Interface mutations in a nanobody designed against a cytochrome c domain-containing protein

The target was a cytochrome c domain-containing protein from Bacteroidota.

Target sequence: MKIIFYFLVIIIVSSSCNQQAQRTGALQSRIDSLEKKLATTYKPGFGEFMSSIQVHHAKLWFAGKNKNWELADFEIHEIGETLDAIKEYQNEREESKKIDMLKPALDAVNDAIQKKDSSLFNSSYLLLTSTCNNCHKAVNFGFNVVKVPDSPPFSNQAFK

Starting nanobody, numbered sequentially rather than by an antibody scheme: QVQLVESGGGLVQAGGSLRLSCAASGRTFSKYSMAWFRQAPGKEREFVAAVRRRGRTLYADSVKGRFTISRDNAKNTVFLQMNSLKPEDTAVYYCAALQSVRFSSDPEDYGYWGQGTQVTVSS

Predicted structure:
Amino acid sequence: MKIIFYFLVIIIVSSSCNQQAQRTGALQSRIDSLEKKLATTYKPGFGEFMSSIQVHHAKLWFAGKNKNWELADFEIHEIGETLDAIKEYQNEREESKKIDMLKPALDAVNDAIQKKDSSLFNSSYLLLTSTCNNCHKAVNFGFNVVKVPDSPPFSNQAFK
Amino acid sequence: QVQLVESGGGLVQAGGSLRLSCAASGRTFSKYSMAWFRQAPGKEREFVAAVRRRGRTLYADSVKGRFTISRDNAKNTVFLQMNSLKPEDTAVYYCAALQSVRFSSDPEDYGYWGQGTQVTVSS
């Protein structure tokens, strides 16, 4: 009878929809679990990288001023390594594309350190500091101004 | 003044593995970031991989997942482990020392070069 056939078709279609809904629900639950796991995976933020650079920028100044060229060499390379990490871990941000503008200033400071040239170190450090601020302006963070530090960042760091 | 000498090149079948070594002599190896470049006949020298003083690595997309760069500062040596080799990996491989504070794929940022070692991958 046509009515029995319509009931059988309705039952079959309803079963298919429930099975599809269960698979969609399981997939969504898996997506939610993976997104939660991804959100808790340690991935240093852009601000954490900038805080690390701030420490090295400050230590670099006092190392160079005290003619501790070995420490100055360490600090300028830590800045370079941190910038490379930004390119690796924060590559999706537009700010990460701008940090290459620092290369001439970084290389100038490094050159001054390798030459052990205090006058060149002072002028190249000012260039580096100015370039940091220009990058901040270019990404609409011009309110965040970096300057030559007034005092050492840690009381337990020797610079001599 | 760093002097660099590559070794470990040779002939290998496609799908095989090879390990290159670069021995450094002269002044402090540990102060340089190190890289491998390669040059196939008729092509420009291309970046393969780099390793920083403290072990951070960078790979060209064409070798990522197949090649591993590493360094042993106690032995003044950098290595390139090459797995799943393809005929297009055939080249002279060069070890180089980086003079910039940032990673670079530009050969002009490298101040010291080895003489190269031939790698040939046959079908």

All structures and effects on binding described here were computed by structure prediction, not measured in a laboratory.

Design 1. The starting nanobody, the first working design, received Arg52Tyr + Arg56Tyr in CDR2. Arg52 had packed against target Glu81 and formed a salt bridge with Asp84, while Arg56 had rested on target Ala85 and paired with Glu88. The mutations were predicted to impair binding severely, and no reliable binding pose emerged. Neutral tyrosines probably could not replace positive charges facing this acidic surface.

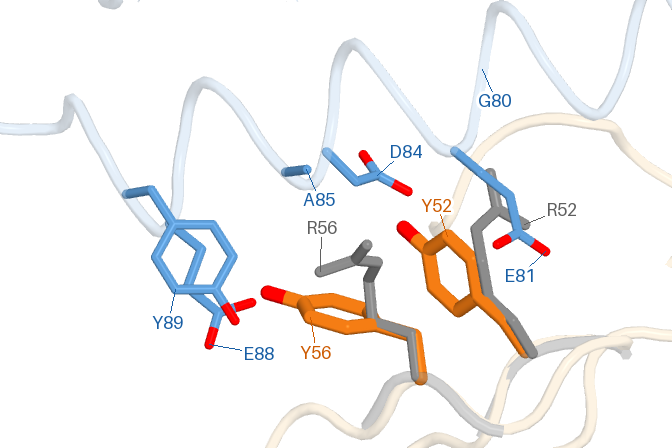
Arg52Tyr + Arg56Tyr is overlaid on the earlier pose near target Glu81, Asp84, Ala85 and Glu88, with old side chains gray, new ones orange and target residues blue. Each close-up shows one of several predicted models, with close polar atoms joined by dashes; the discussion ignores those that don't recur across predictions.

Design 2. Arg53Gly + Phe103Tyr altered both CDR2 and CDR3. Arg53 had formed a salt bridge with target Asp73 and both packed against and hydrogen-bonded to His77. Phe103 had met target Asp84 through packing and a backbone hydrogen bond. This pair was predicted to destabilize the complex greatly, leaving the nanobody's placement uncertain. Removal of the arginine side chain was a plausible cause, although the tyrosine may have contributed.

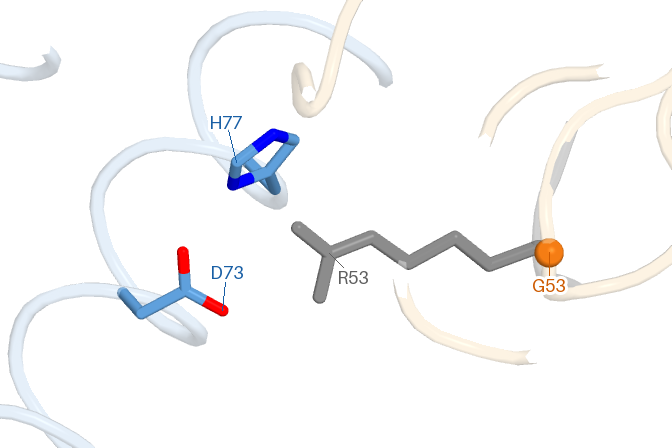
Arg53Gly is superimposed on the earlier pose beside target Asp73 and His77.

Design 3. Arg53His + Asp109Gln replaced the arginine facing target Asp73 and His77, along with a CDR3 aspartate that had paired with target Lys103. Binding was predicted to be heavily impaired, and new contacts could not be assigned with confidence. Both replacements are largely uncharged, so the loss of salt bridges was a likely reason.

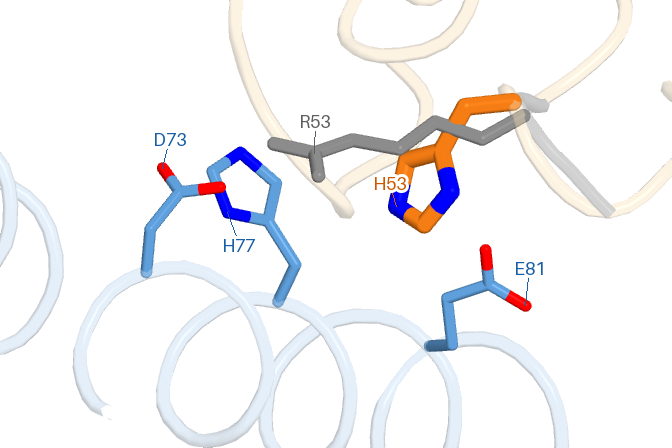
Arg53His is laid onto the earlier pose with target Asp73, His77 and Glu81.

Design 4. In Arg53Leu + Ser100Pro, the partner of target Asp73 and His77 was changed together with a CDR3 serine that had hydrogen-bonded to target Asp107. The combination was predicted to impair binding, so the starting nanobody remained the working design. Leu53 made no lasting contact, and Pro100 only grazed target Asp107. Presumably the nonpolar side chains offered little in return for the polar interactions they removed.

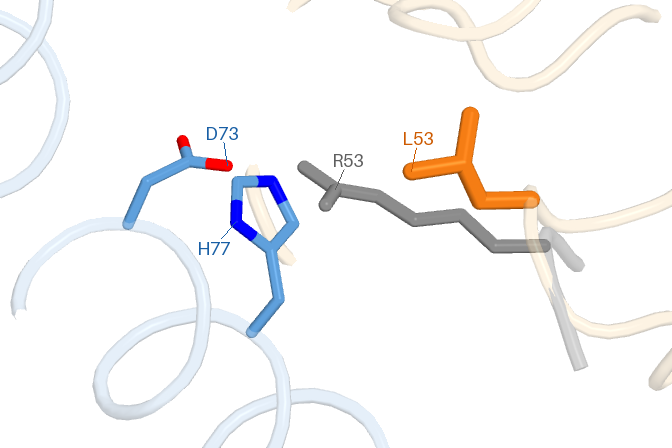
Arg53Leu is shown with target Asp73 and His77.

Design 5. Gln99Asn + Ser100Gly shortened neighboring CDR3 residues. Gln99 had only brushed target Asn110, whereas Ser100 had hydrogen-bonded to target Asp107. These mutations were predicted to stabilize the complex and entered the working design. Backbone hydrogen bonds now linked Asn99 to target Asn110 and Gly100 to target His77. The smaller residues, with glycine's added flexibility, may have let the loop settle against the target helices, but their separate effects were unknown.

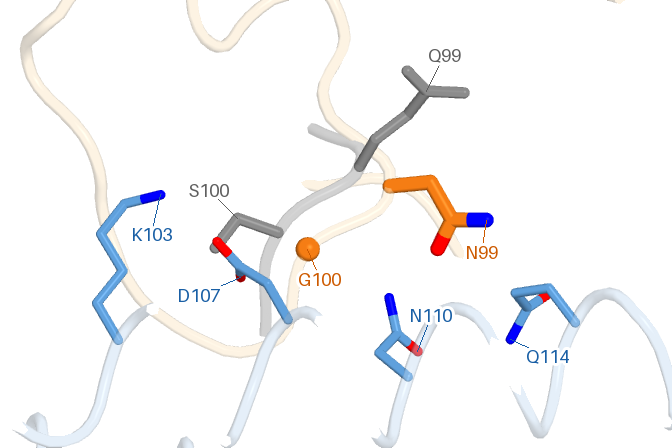
Gln99Asn + Ser100Gly appears with target Lys103, Asp107, Asn110 and Gln114.

Design 6. Arg52Lys + Arg102Leu came next. In the working design, Arg52 had paired with target Glu81 and Asp84. Arg102, in CDR3, had lain against target Gly80, Leu83 and Leu106 and formed salt bridges with Asp84 and Asp100. The change was predicted to improve binding, and both mutations were carried forward. Lys52 kept the salt bridges, packed against target Glu81 and added a hydrogen bond to the Gly80 backbone. Leu102 nestled against target Gly80, Leu83, Lys103 and Leu106, a largely nonpolar patch that may suit leucine better than arginine. Elsewhere, nanobody Arg54 gained packing with target Phe74, and nanobody Val101 traded contact with target His77 for a backbone hydrogen bond to Asp107. Neither mutation could be credited alone.

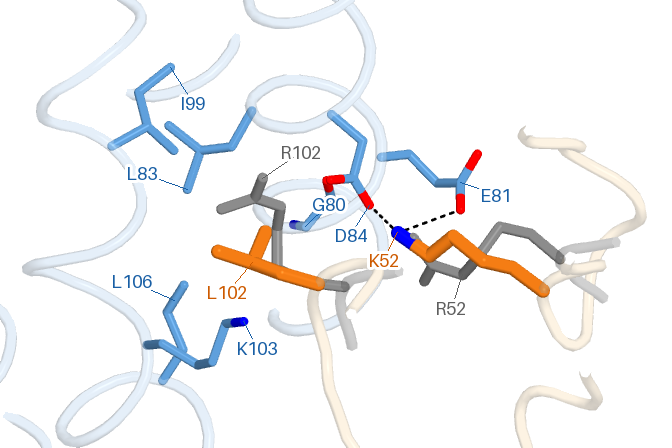
Arg52Lys + Arg102Leu is shown among target Gly80, Glu81, Leu83, Asp84, Lys103 and Leu106.

Design 7. Ser33Thr + Arg54Lys changed a CDR1 serine with no persistent target contact and a CDR2 arginine that had touched target Phe74 and paired with Glu78. Predicted binding was essentially unchanged, and the mutations were not kept. Thr33 stayed unengaged, while Lys54 held the salt bridge without the packing, suggesting that charge mattered more there. The salt bridge from nanobody Lys52 to target Glu81 also disappeared without evident cost.

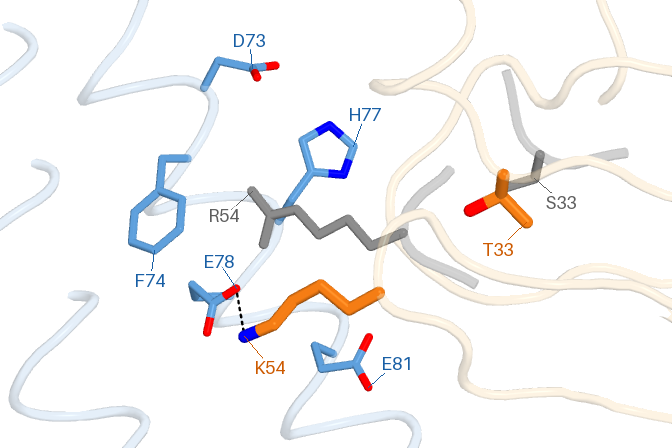
Ser33Thr + Arg54Lys is drawn with target Phe74, Glu78 and their neighbors.

Design 8. Arg54Lys + Asp106Glu again replaced the arginine at target Phe74 and Glu78, this time with a CDR3 aspartate that had no regular partner. The pair was predicted neither to stabilize nor to destabilize the complex appreciably, and the working design stood. Lys54 paired with target Glu78 and Glu106 found no stable contact, so both conservative changes probably preserved what the interface needed.

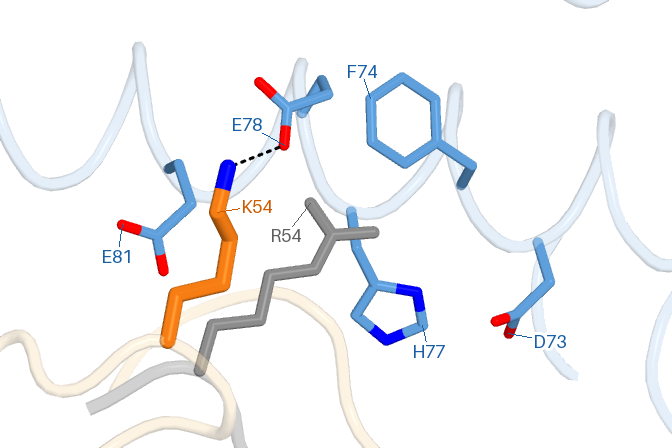
Arg54Lys appears beside target Phe74, His77 and Glu78.

Design 9. Before Arg56Asn + Val101Arg, Arg56 had formed salt bridges with target Glu81 and Glu88 and rested on Ala85. Val101, in CDR3, had packed against target Ile76, Leu106 and Asn110, with a backbone hydrogen bond to Asp107. A large destabilization of the complex was predicted, with no dependable binding pose. A long, charged side chain may have fitted poorly in valine's mostly hydrophobic site, while asparagine could not supply salt bridges.

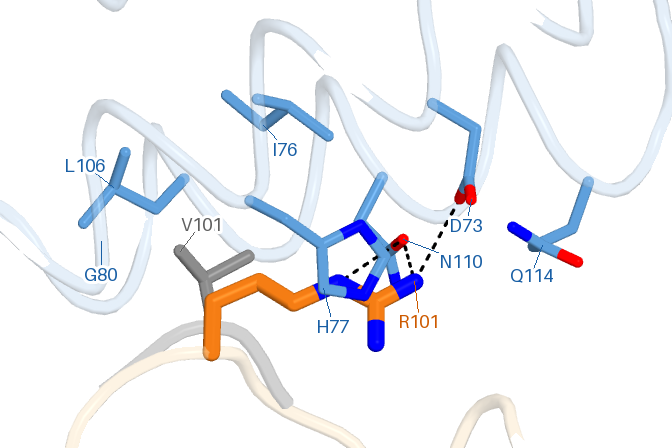
Val101Arg is shown with target residues including Ile76, Leu106 and Asn110.

Design 10. Lys52Tyr + Leu102Tyr replaced the lysine bonded to target Gly80, Glu81 and Asp84 and the leucine seated on target Gly80, Leu83, Lys103 and Leu106. The tyrosines were predicted to impair binding sharply. Tyr52 packed against target Glu81 and Asp84 and hydrogen-bonded to the latter, but the salt bridges were gone. Tyr102 lost target Gly80 and Leu83, lying instead against Lys103, Leu106 and Asp107, with a hydrogen bond to Asp107. Lost charge at position 52, excess bulk at 102, or both may have been responsible.

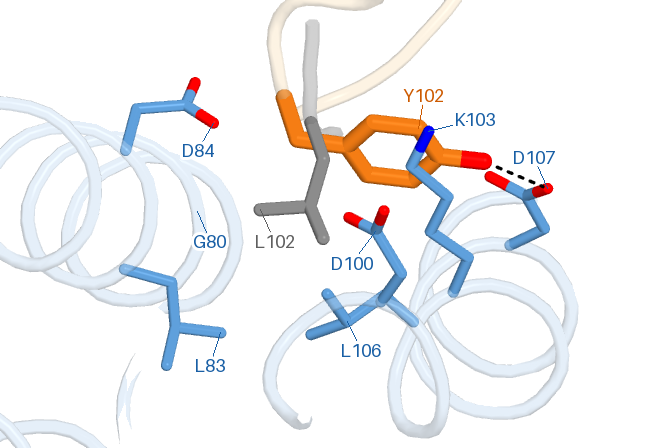
Leu102Tyr is drawn among target Gly80, Leu83, Lys103, Leu106 and Asp107.

Design 11. Asn99His + Phe103Pro lay within CDR3. Asn99 had hydrogen-bonded to target Asn110 and Gln114, and Phe103 had made backbone hydrogen bonds to target Asp84 and Lys103 while packing against Asp84. The complex was predicted to be strongly destabilized. His99 made only a backbone hydrogen bond to target Asn110, and Pro103 retained only the packing. Proline lacks an amide hydrogen and constrains the backbone, which may have disturbed the loop, although the histidine could have shared the blame.

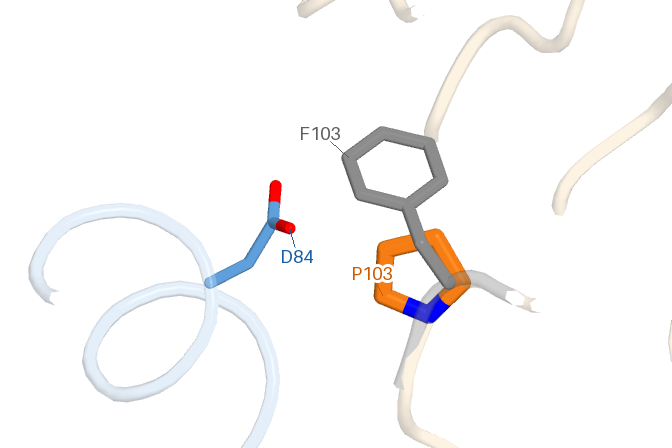
Phe103Pro is shown next to target Asp84.

Design 12. Arg56Asp + Gly100Leu reversed the charge facing target Glu81, Ala85 and Glu88 and enlarged a glycine that by now only skimmed target His77, Asp107 and Asn110. Together they were predicted to impair binding greatly. Asp56 sat close to the similarly negative target Glu81, and Leu100 scarcely reached target His77. Exchanging salt bridges for repulsion was the likeliest explanation, though lost glycine flexibility could also have mattered.

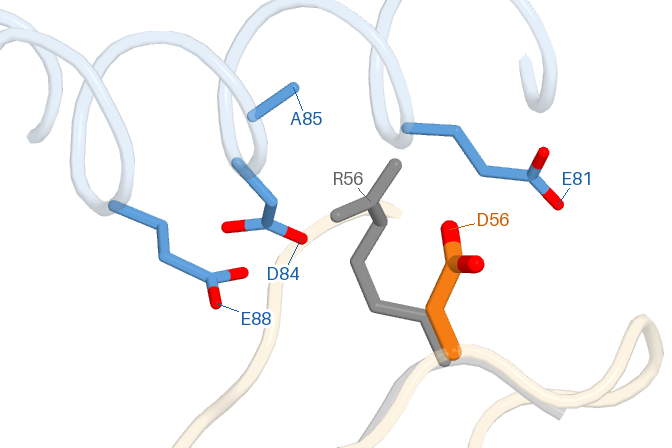
Arg56Asp appears with target Glu81, Asp84, Ala85 and Glu88.

Design 13. Arg54Phe + Phe103Trp changed the arginine at target Phe74 and Glu78 and the phenylalanine at target Asp84 and Lys103. The prediction was a severely destabilized complex. Phe54 lay against target Phe74, His77 and Glu81 but could not pair with Glu78. Trp103 kept the contacts with target Asp84 and lost the backbone bond to Lys103. Aromatic packing may have been a poor substitute for the salt bridge, or tryptophan may have been too large for the loop.

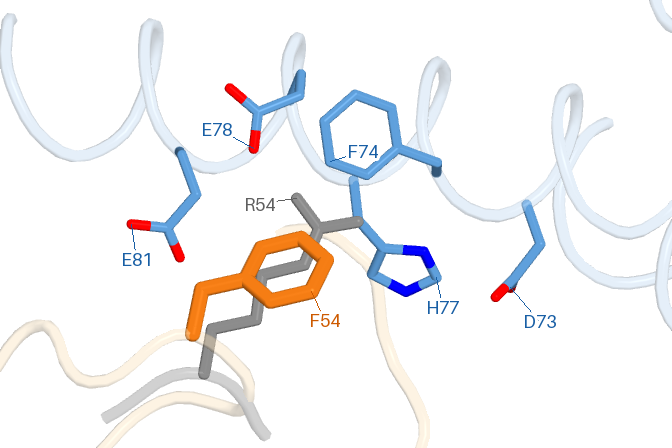
Arg54Phe is shown with target Phe74, His77, Glu78 and Glu81.

Design 14. Gly100Asp + Ser104Phe involved CDR3 residues with only glancing contacts, Gly100 with target His77, Asp107 and Asn110, and Ser104 with target Lys103. The mutations were predicted to impair binding by a wide margin. The new aspartate formed a salt bridge with target Lys103, and Phe104 packed against the same lysine. However, the aspartate also approached target Asp107, and repulsion or an altered loop shape may have outweighed the gains.

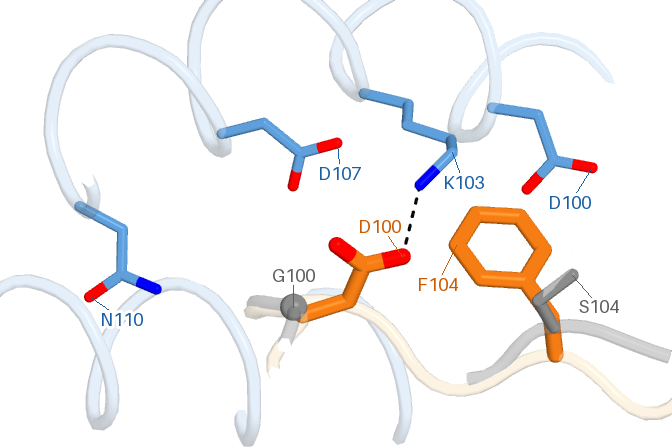
Gly100Asp + Ser104Phe is drawn with target Asp100, Lys103, Asp107 and Asn110.

Design 15. Arg54Lys + Ser105Thr replaced the partner of target Phe74 and Glu78 and a CDR3 serine lacking any sustained contact. The predicted stability of the complex stayed about level, and the working design was retained. Lys54 kept only the salt bridge and Thr105 remained unengaged, again suggesting that packing against target Phe74 was dispensable.

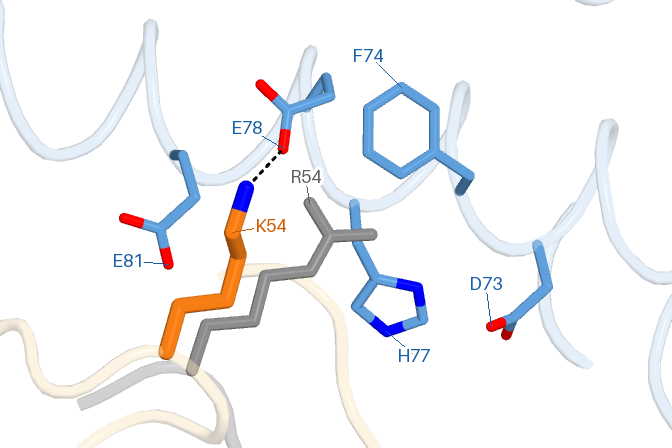
Arg54Lys is shown near target Asp73, Phe74 and Glu78.

Design 16. Asn99Pro + Leu102Arg removed the asparagine bonded to target Asn110 and Gln114 and restored arginine where leucine had contacted target Gly80, Leu83, Lys103 and Leu106. This was predicted to destabilize the complex substantially. Pro99 made only a backbone hydrogen bond to target Asn110. Arg102 regained salt bridges with target Asp84 and Asp100, but nanobody Val101 and Phe103 lost their backbone bonds to target Asp107 and Lys103, respectively. The result fitted a preference for leucine at 102, although proline might equally have distorted CDR3.

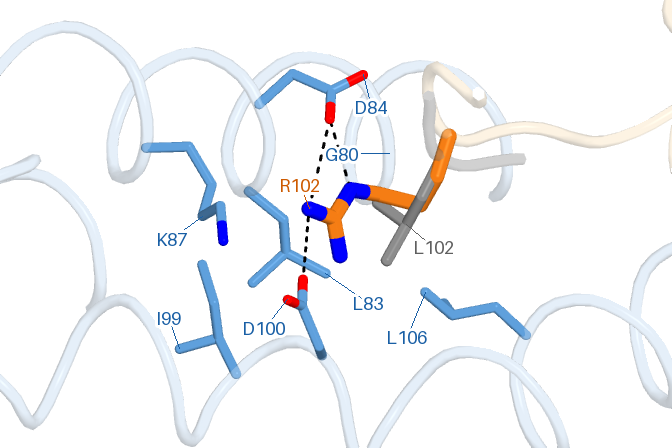
Leu102Arg appears among target Gly80, Leu83, Asp84, Asp100 and Leu106.

Design 17. Arg54Lys + Asn99Asp changed the arginine contacting target Phe74 and Glu78 and the asparagine bonded to target Asn110 and Gln114. Little effect on binding was predicted, and neither mutation was adopted. Lys54 paired with target Glu78, and Asp99 hydrogen-bonded to target Asn110 alone. The hydrogen bonds from nanobody Lys52, Val101 and Phe103 to target Gly80, Asp107 and Lys103, respectively, were also lost, so such losses alone probably did not explain the large impairments in earlier designs.

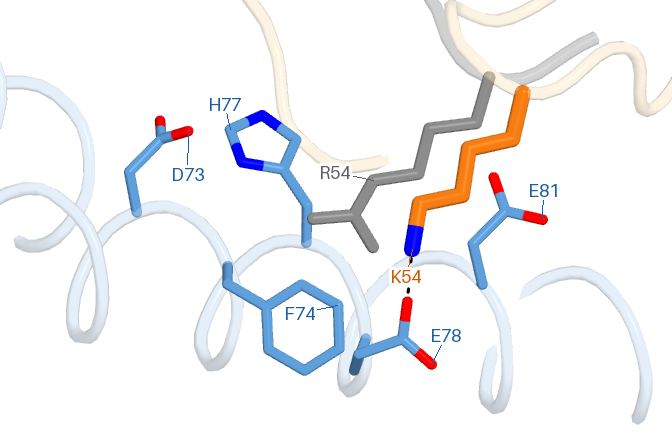
Arg54Lys is drawn alongside target Phe74, Glu78 and Glu81.

Design 6 was the best overall. It carried Arg52Lys + Gln99Asn + Ser100Gly + Arg102Leu, which together were predicted to improve binding greatly over the starting nanobody, and its interface was modelled with confidence.

Final sequence: QVQLVESGGGLVQAGGSLRLSCAASGRTFSKYSMAWFRQAPGKEREFVAAVKRRGRTLYADSVKGRFTISRDNAKNTVFLQMNSLKPEDTAVYYCAALNGVLFSSDPEDYGYWGQGTQVTVSS

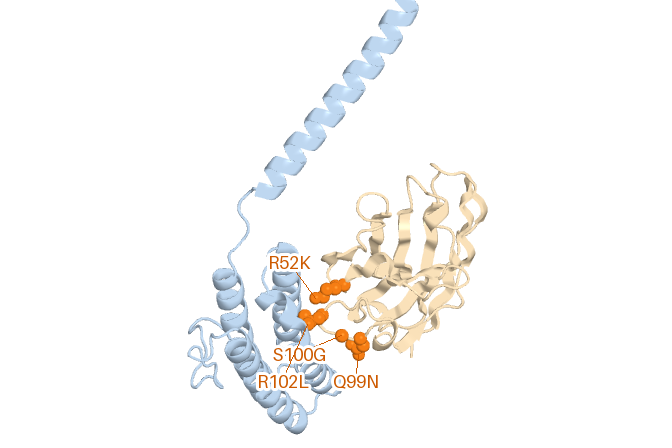
The whole final complex is shown with the target pale blue, the nanobody pale orange and side chains that differ from the start as orange spheres.

Against this target, the predictions favored a positively charged CDR2 facing the acidic helical surface. Nanobody Lys52 paired with target Glu81 and Asp84, Arg53 engaged target Asp73 and His77, and Arg56 reached target Glu81 and Glu88. At nanobody position 54, either arginine or lysine served target Glu78.

In CDR3, they favored compact hydrophobic side chains, with Val101 against target Ile76 and Leu106 and Leu102 against target Gly80, Leu83 and Leu106. These were preceded by a short polar residue at 99, asparagine or aspartate, bonding to target Asn110, and by glycine at 100. Nanobody Phe103 at target Asp84 and nanobody Asp109 at target Lys103 completed the interface.

The predictions disfavored designs that neutralized or reversed a CDR2 charge, placed proline at nanobody position 99, 100 or 103, or enlarged the final residues at 100 to 102, even when new contacts formed. Because every design changed two residues at once, these preferences for individual positions remained inferences.